# A minibinder against a CysO-cysteine hydrolase

The target was the [CysO sulfur-carrier protein]-S-L-cysteine hydrolase of Candidatus Hakubella thermalkaliphila: MLRIRPEHIKQIIEHARREHPLECCGFLVGKDNEALKVYEMSNVDKSRTTYLMDPREQLQVYKQMEKDGTEIVGIYHSHPHSEAFPSPTDLRKVFYEDVYYLIVSLSDWDRPTVRVFKLIDSKIKEEEMVEIG

The starting design was a 72-residue minibinder: MTKKQLKRKKRKLERHLKKKVERMKKHGYKYAKIMEKFYKKVQKIEVNTDEDLLKLLLSILSMAQKYYDEKQ

The predicted pose of the binder on its target:
């Protein structure tokens, strides 16, 4: 299960709203399945339906993780117009396989939904998200 | 980053790429052979600077996006 603070969920939803109608994306960084920090990343695809986190920004996160002793716990992205569920494209483009995938949907603007998955071996497994603190 | 930190990050990227290649081979995906050849080249690349790691990351992500999990 992914442990995450309500403030970080709010930050992710706000990021998704700011980028609407484009997909937003970012890293969840921390330790032991607990997200300690959200890194909002630029989506270089600039697309409503796909995302690619800026590689230069990814390098900066790697450098900060070395300083902090943290690791990638998860990756999030938004679906501006579809449900919070991995698309076939999301599955086909998985690179970081051993992390949580958090998807926020803005299909209902006033009531965003957030769901968490593991995307291992081309299989979708929904995972529990526990709000802490 | 230090050379030790760069080497560790390169190994982590190699592990992700290896898992992707293994998944592609297991499922008979269209570009498995191309990605396996690419992975073997990545194993031989030496990363000595932050710029080297950035170039490697760009190359890996570009290849993974171009040659993604797709059945023939």
């Amino acid at each position: 299960m992914l442990r995450i603070r309500p403030e970080h969920i709010k930050q992710i939803i706000e990021h998704a709203r700011r980028e609407h109608p484009l997909e937003c994306c970012g890293f969840l960084v921390g330790k032991d399945n607990e997200a300690l920090k959200v890194y909002e990343m630029s989506n270089v695809d600039k697309s409503r339906t796909t995302y690619l986190m800026d590689p230069r920004e990814q390098l900066q996160v790697y450098k900060q993780m070395e300083k902090d002793g943290t690791e990638i716990v998860g990756i999030y992205h938004s679906h501006p117009h579809s449900e919070a569920f991995p698309s076939p494209t999301d599955l086909r483009k998985v690179f970081y396989e051993d992390v949580y995938y958090l998807i926020v949907s803005l299909s209902d603007w006033d009531r965003p939904t957030v769901r968490v998955f593991k995307l291992i071996d081309s299989k979708i497994k929904e995972e529990e998200m526990v709000e802490i603190g | 980053m230090t050379k030790k930190q760069l080497k560790r990050k390169k190994r982590k990227l190699e592990r992700h790429l290896k898992k992707k290649v293994e998944r592609m081979k297991k499922h008979g995906y269209k570009y498995a052979k191309i990605m396996e050849k690419f992975y073997k080249k990545v194993q031989k690349i030496e990363v000595n600077t932050d710029e080297d790691l950035l170039k490697l990351l760009l190359s890996i992500l570009s290849m993974a996006q171009k040659y993604y999990d797709e059945k023939q």

On the target, the site included a helical stretch carrying P55, L59, Y62, K63 and E66, a helix-to-loop segment from R92 to D98, and a loop bearing D121 and S122. The binder's helix 1 reached from target E66 past F95 to D121. Its helix 3 lay against target P55, L59 and F95, and its tail met target R92.

All structures and binding effects here are a prediction model's presumably reasonable estimates, and none was measured. Each variant was built on and compared with the best design so far, called the parent sequence.

## The target's R92–Y96 segment

L13E with A64L likely made a far poorer binder than the parent sequence. Binder L13 had grazed target Y62 and F95, and A64 had grazed F95. The variant could not be placed reliably on the target. A carboxylate beside aromatic rings may have been costly, but the mutations' effects could not be separated.

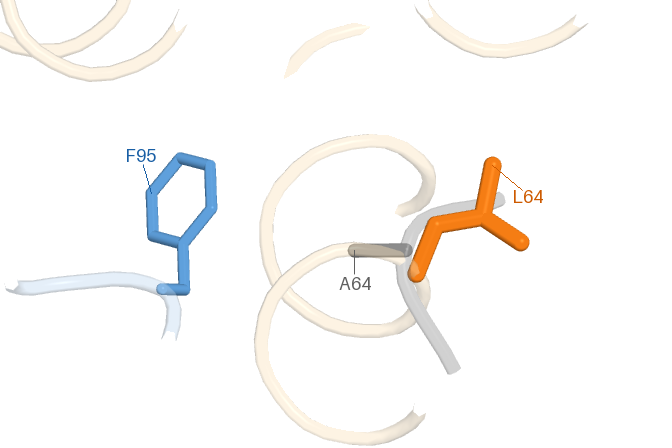
A64L near target F95, with the variant laid onto the parent's pose (old side chain gray, new one orange, target residues blue). Here and below, any dashes link polar atoms that lie close in one sampled model; only those that persist from model to model count as bonds in the text.

The H16F and D69Q variant's predicted binding fell far below that of the parent sequence. Binder H16 had rested on target F95 and Y96, while D69 had touched target R92 and shared a backbone hydrogen bond with it. No dependable pose emerged, so there were no new contacts to show which mutation mattered.

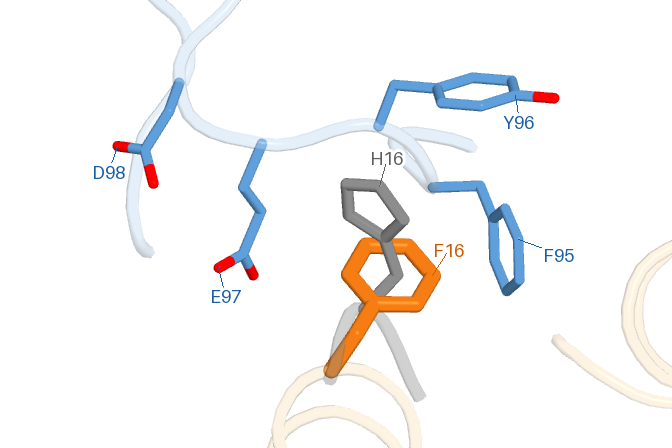
H16F beside target F95, Y96, E97 and D98.

Introducing D69W brought a decline in predicted binding. The tryptophan lay against target T89 and K93, giving up the contact and backbone hydrogen bond with R92. Helix 1 contacts also changed: binder K20 gained hydrogen bonds to the target backbone, R23 lost one, and L17 left target F95. The bulky ring may have reseated the binder less favorably.

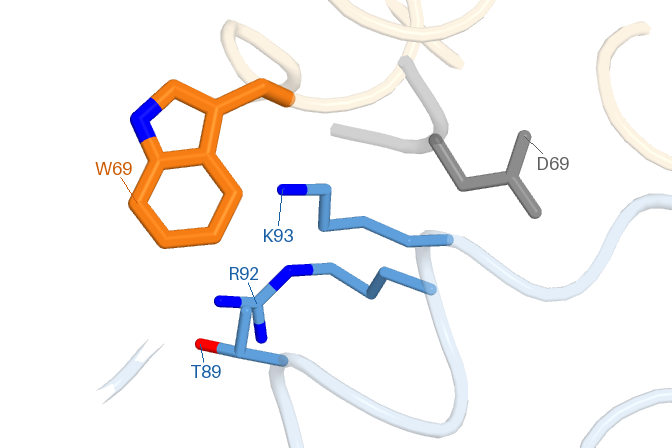
D69W with target T89, R92 and K93, the old binder laid onto the new pose.

The binder with H16A was predicted to underperform the parent sequence. Alanine still touched target F95 but no longer reached Y96, suggesting that the histidine ring was useful for spanning both aromatic residues.

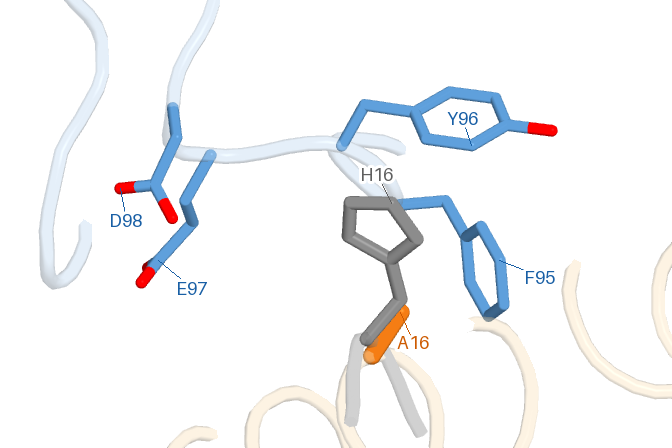
H16A beside target F95, Y96, E97 and D98.

I60V left the binder likely on par with the parent sequence. Valine, one carbon smaller, kept isoleucine's hydrophobic contact with target F95. The starting design remained the parent sequence.

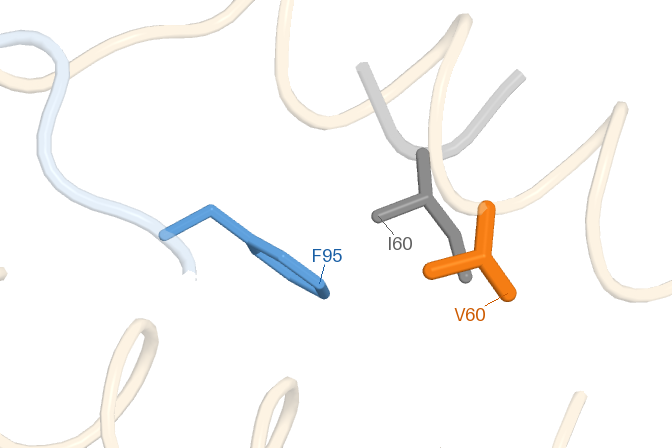
I60V next to target F95.

The Y68P variant's modelled binding far outperformed that of the parent sequence, and the mutation was carried forward. Tyrosine and proline both leaned on target R92, so the contacts did not explain the gain. Proline restricts backbone motion and may have steadied the tail where binder D69 hydrogen-bonded to R92.

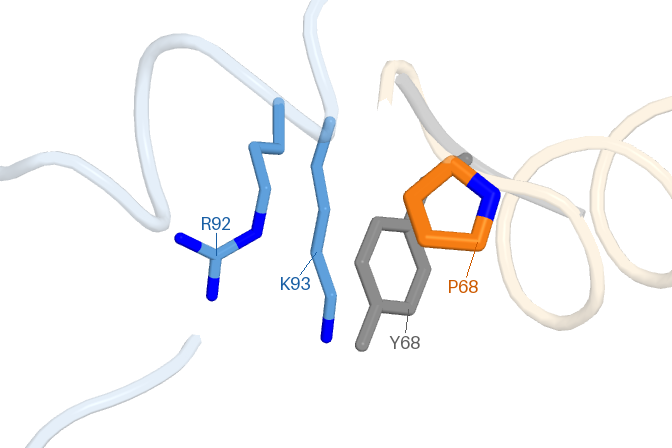
Y68P beside target R92 and K93.

## The polar edges and the binder's tail

Introducing K9Q gave an improvement in predicted binding, and it joined Y68P in the parent sequence. This helix 1 position stayed against target Y62 and E66, exchanging a salt bridge with E66 for a hydrogen bond. Binder H16 gained a hydrogen bond to the backbone of target E97 and K19 came against that residue, while binder L17 left target F95. A neutral amide may have suited this partly aromatic spot better than a charge.

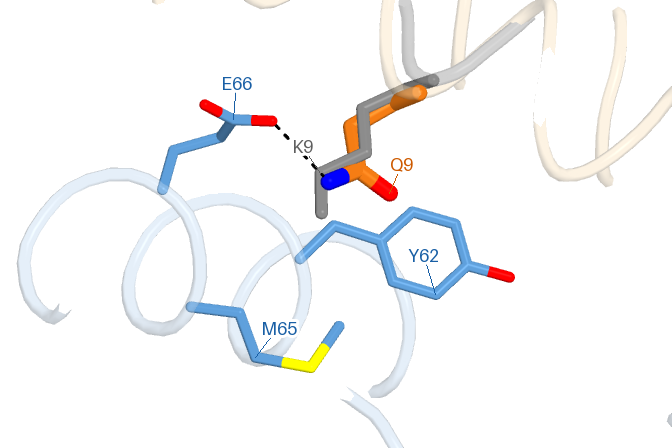
K9Q with target Y62, M65 and E66.

The binder with K26R matched the parent sequence in predicted binding and was set aside. Arginine, on helix 1, lost lysine's packing against target D121 but preserved the salt bridge, so either positive side chain seemed adequate.

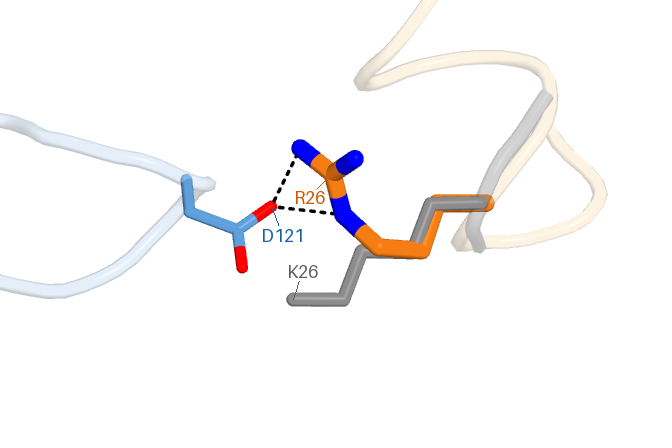
K26R facing target D121.

With D50E, binding was likely level with the parent sequence, which stayed unchanged. The longer acid on helix 3 kept the salt bridge to target K63 and added packing against it. Binder H16 and K19 lost their contacts with target E97 at no evident net cost.

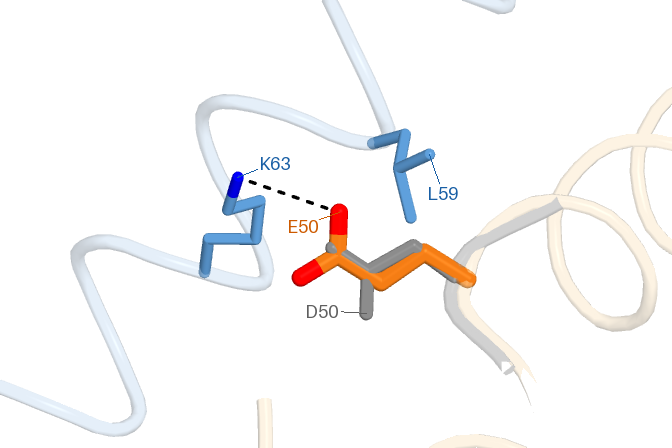
D50E near target L59 and K63.

The K12H and E70R variant's computed binding paralleled that of the parent sequence, and neither mutation was kept. Binder position 12, on helix 1, had no lasting target contact in either form. In the tail, the previously unengaged position 70 now touched target R92, where repulsion between two arginines may have offset the packing. The H16 and K19 contacts with target E97 again disappeared.

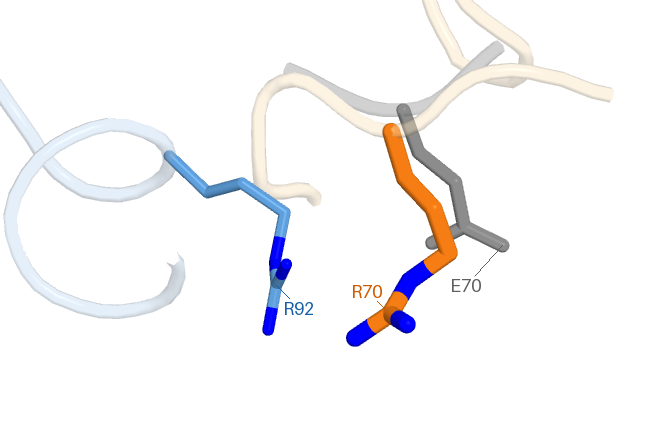
E70R beside target R92.

Introducing K71N produced no appreciable shift in predicted binding, and it was not retained. Neither residue at this tail position engaged the target consistently.

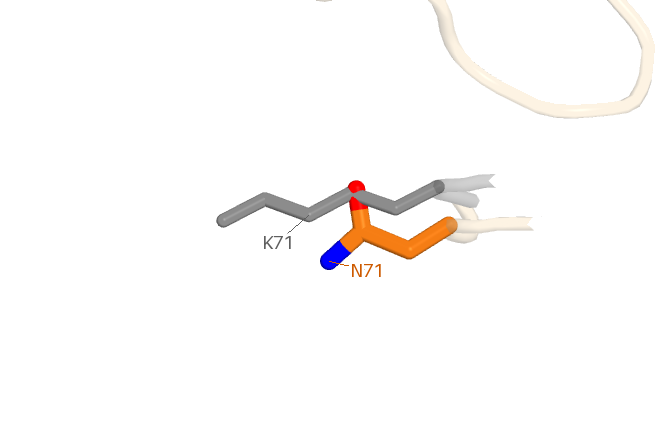
K71N, with no target residue near enough to draw.

The binder with R8N was expected to match the parent sequence, so R8 stayed. On helix 1, its salt bridge to target E66 became a hydrogen bond with packing. Elsewhere, binder L17 regained target F95 and H27 bonded to the backbone of target D121, while the H16 and K19 contacts with target E97 lapsed. These exchanges apparently balanced.

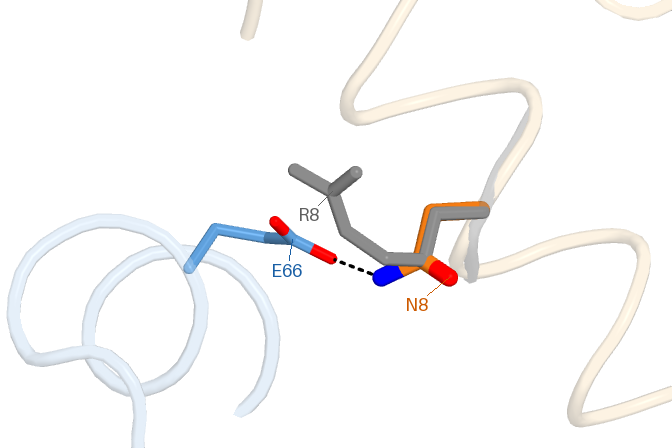
R8N facing target E66.

Y29F with D69P likely gave a far poorer binder than the parent sequence. Removing the hydroxyl of binder Y29 eliminated its hydrogen bond to target S122, and nearby K26 and H27 lost contacts with target D121. Proline at 69 still touched target R92, but the backbone hydrogen bond was gone, consistent with proline lacking an amide hydrogen. Either loop mutation, or both, could have been responsible.

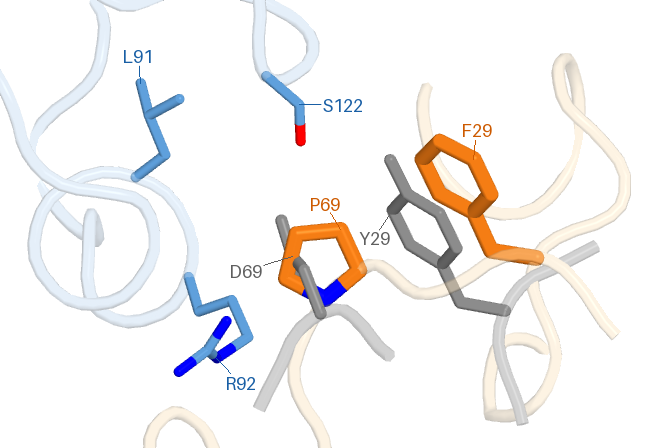
D69P and Y29F with target L91, R92 and S122.

The R8F variant's predicted binding paralleled that of the parent sequence, and it was dropped. Phenylalanine only brushed target E66, suggesting that arginine's salt bridge was dispensable. As with R8N, binder L17 regained target F95, while H16 and K19 released target E97.

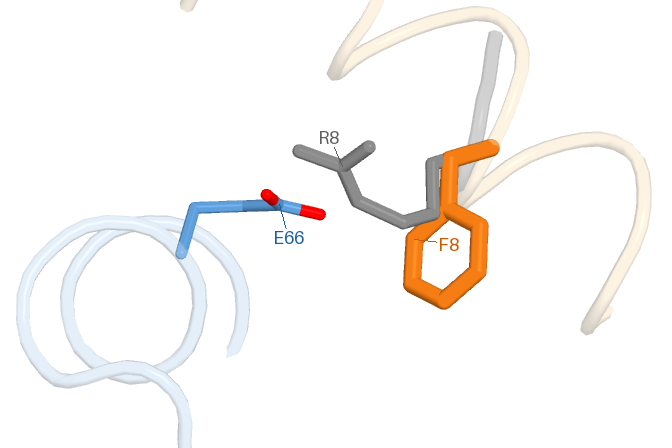
R8F near target E66.

## Along the faces of helices 1 and 3

Introducing L58Q and A64I together improved predicted binding, and both helix 3 mutations entered the parent sequence. Glutamine kept leucine's contact with target P55. Isoleucine reached target K93 and F95, where alanine had made no persistent contact. Binder L61 also gained target L52 and H27 bonded to the backbone of target D121, while H16 and K19 lost their earlier E97 contacts. Filling space beside F95 was a plausible explanation, although neither mutation was tested alone.

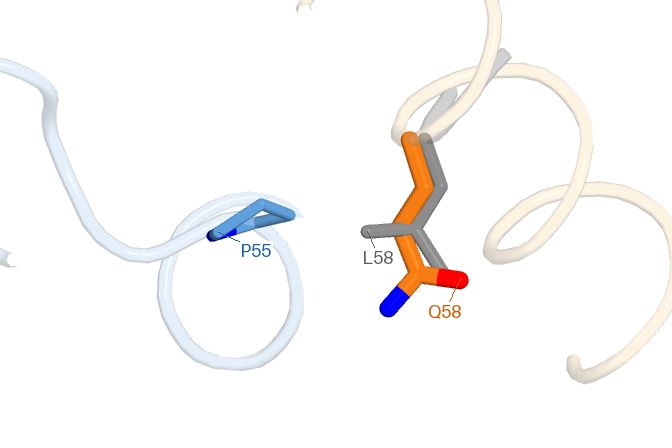
L58Q beside target P55.

The binder with H27E and Y29L was computed to match the parent sequence and was not adopted. Leucine lost tyrosine's hydrogen bond to target S122, but E27 formed one, replacing histidine's bonds to target D121. Binder K26 also left D121 and R23 lost its bond to target V94, while H16 and K19 regained target E97. The new contacts may have compensated for the losses.

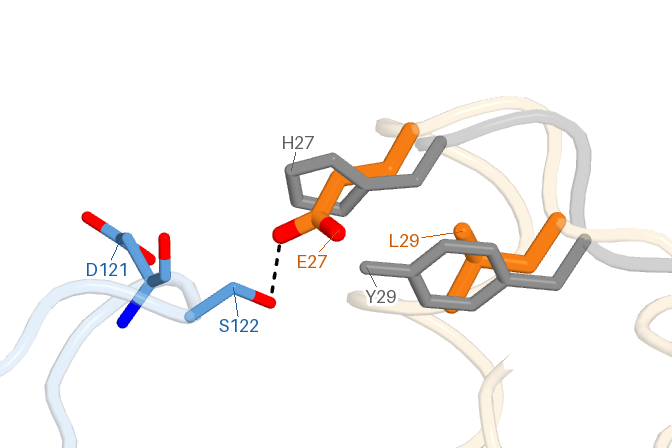
H27E and Y29L with target D121 and S122.

L53R with L57F likely made a much poorer binder than the parent sequence. On helix 3, position 53 moved from target L59 to Y62, while F57 kept leucine's partners, target P55, Q58 and Y62. Binder Q9 and L13 both lost contact with Y62. The larger residues, one of them charged, may have crowded helix 1 away from that ring, though their separate effects were unknown.

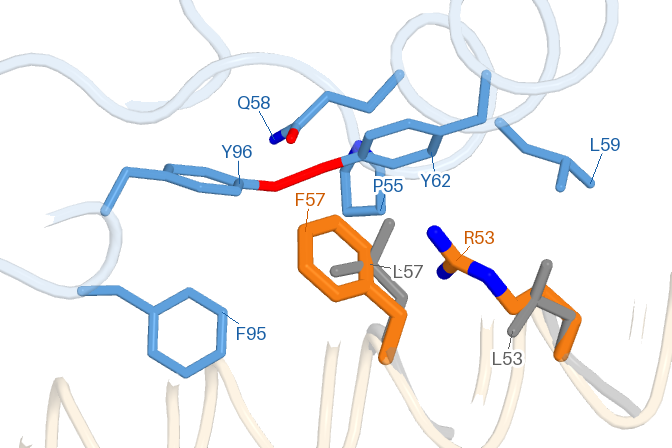
L53R and L57F among target P55, Q58, L59 and Y62.

The K20W variant underperformed the parent sequence in modelled binding. Lysine, on helix 1, had only skimmed target R92 and V94, whereas tryptophan pressed against R92, K93 and V94. Binder Q65 lost target K93, and D69 lost its backbone hydrogen bond to R92. As with D69W, new packing seemed to displace more useful interactions.

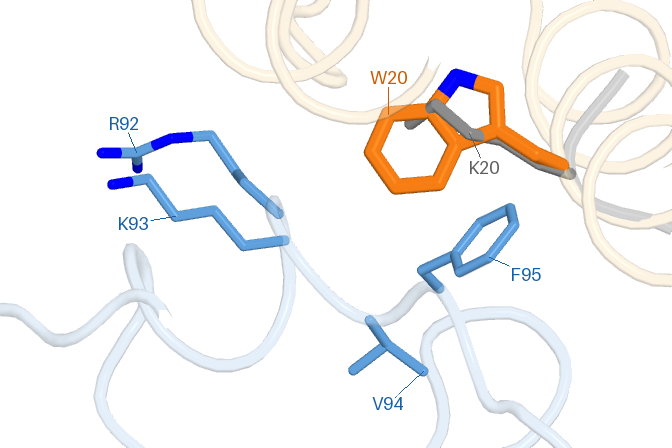
K20W with target R92, K93, V94 and F95.

## The whole interface

The best design carried K9Q, L58Q, A64I and Y68P and was predicted to bind far better than the start: MTKKQLKRQKRKLERHLKKKVERMKKHGYKYAKIMEKFYKKVQKIEVNTDEDLLKLLQSILSMIQKYPDEKQ

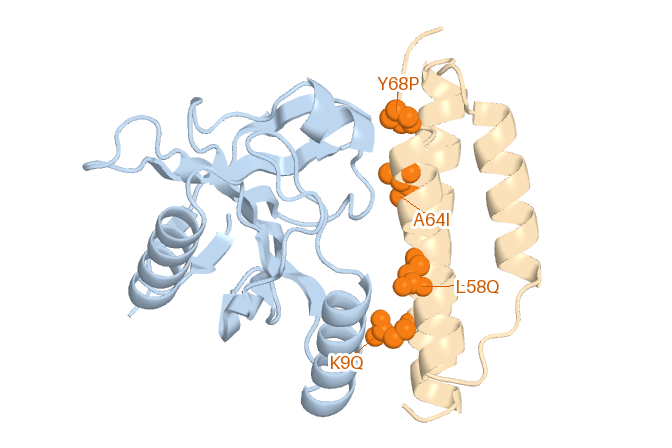
The final complex, with the target pale blue, the binder pale orange and side chains that differ from the start as orange spheres.

The predictions favored a hydrophobic center, with binder L13, L53, L57, I60, L61 and I64 covering target P55, L59, Y62 and F95, and H16 spanning target F95 and Y96. Valine sufficed at 60, and isoleucine at 64 was favored together with glutamine at 58. In the tail, they favored proline at 68 beside D69, whose backbone bonded to target R92.

At the edges, they preferred glutamine to lysine at binder position 9, and accepted either acid at 50 opposite target K63 and either lysine or arginine at 26 opposite target D121. Binder positions 8, 12, 70 and 71 tolerated the mutations tried.

They disfavored alanine at 16 and tryptophan at 20 or 69, and every variant seen to lose the backbone bond to target R92 fared worse. Charges at binder positions 13 and 53 also looked best avoided, although that evidence came only from paired mutations.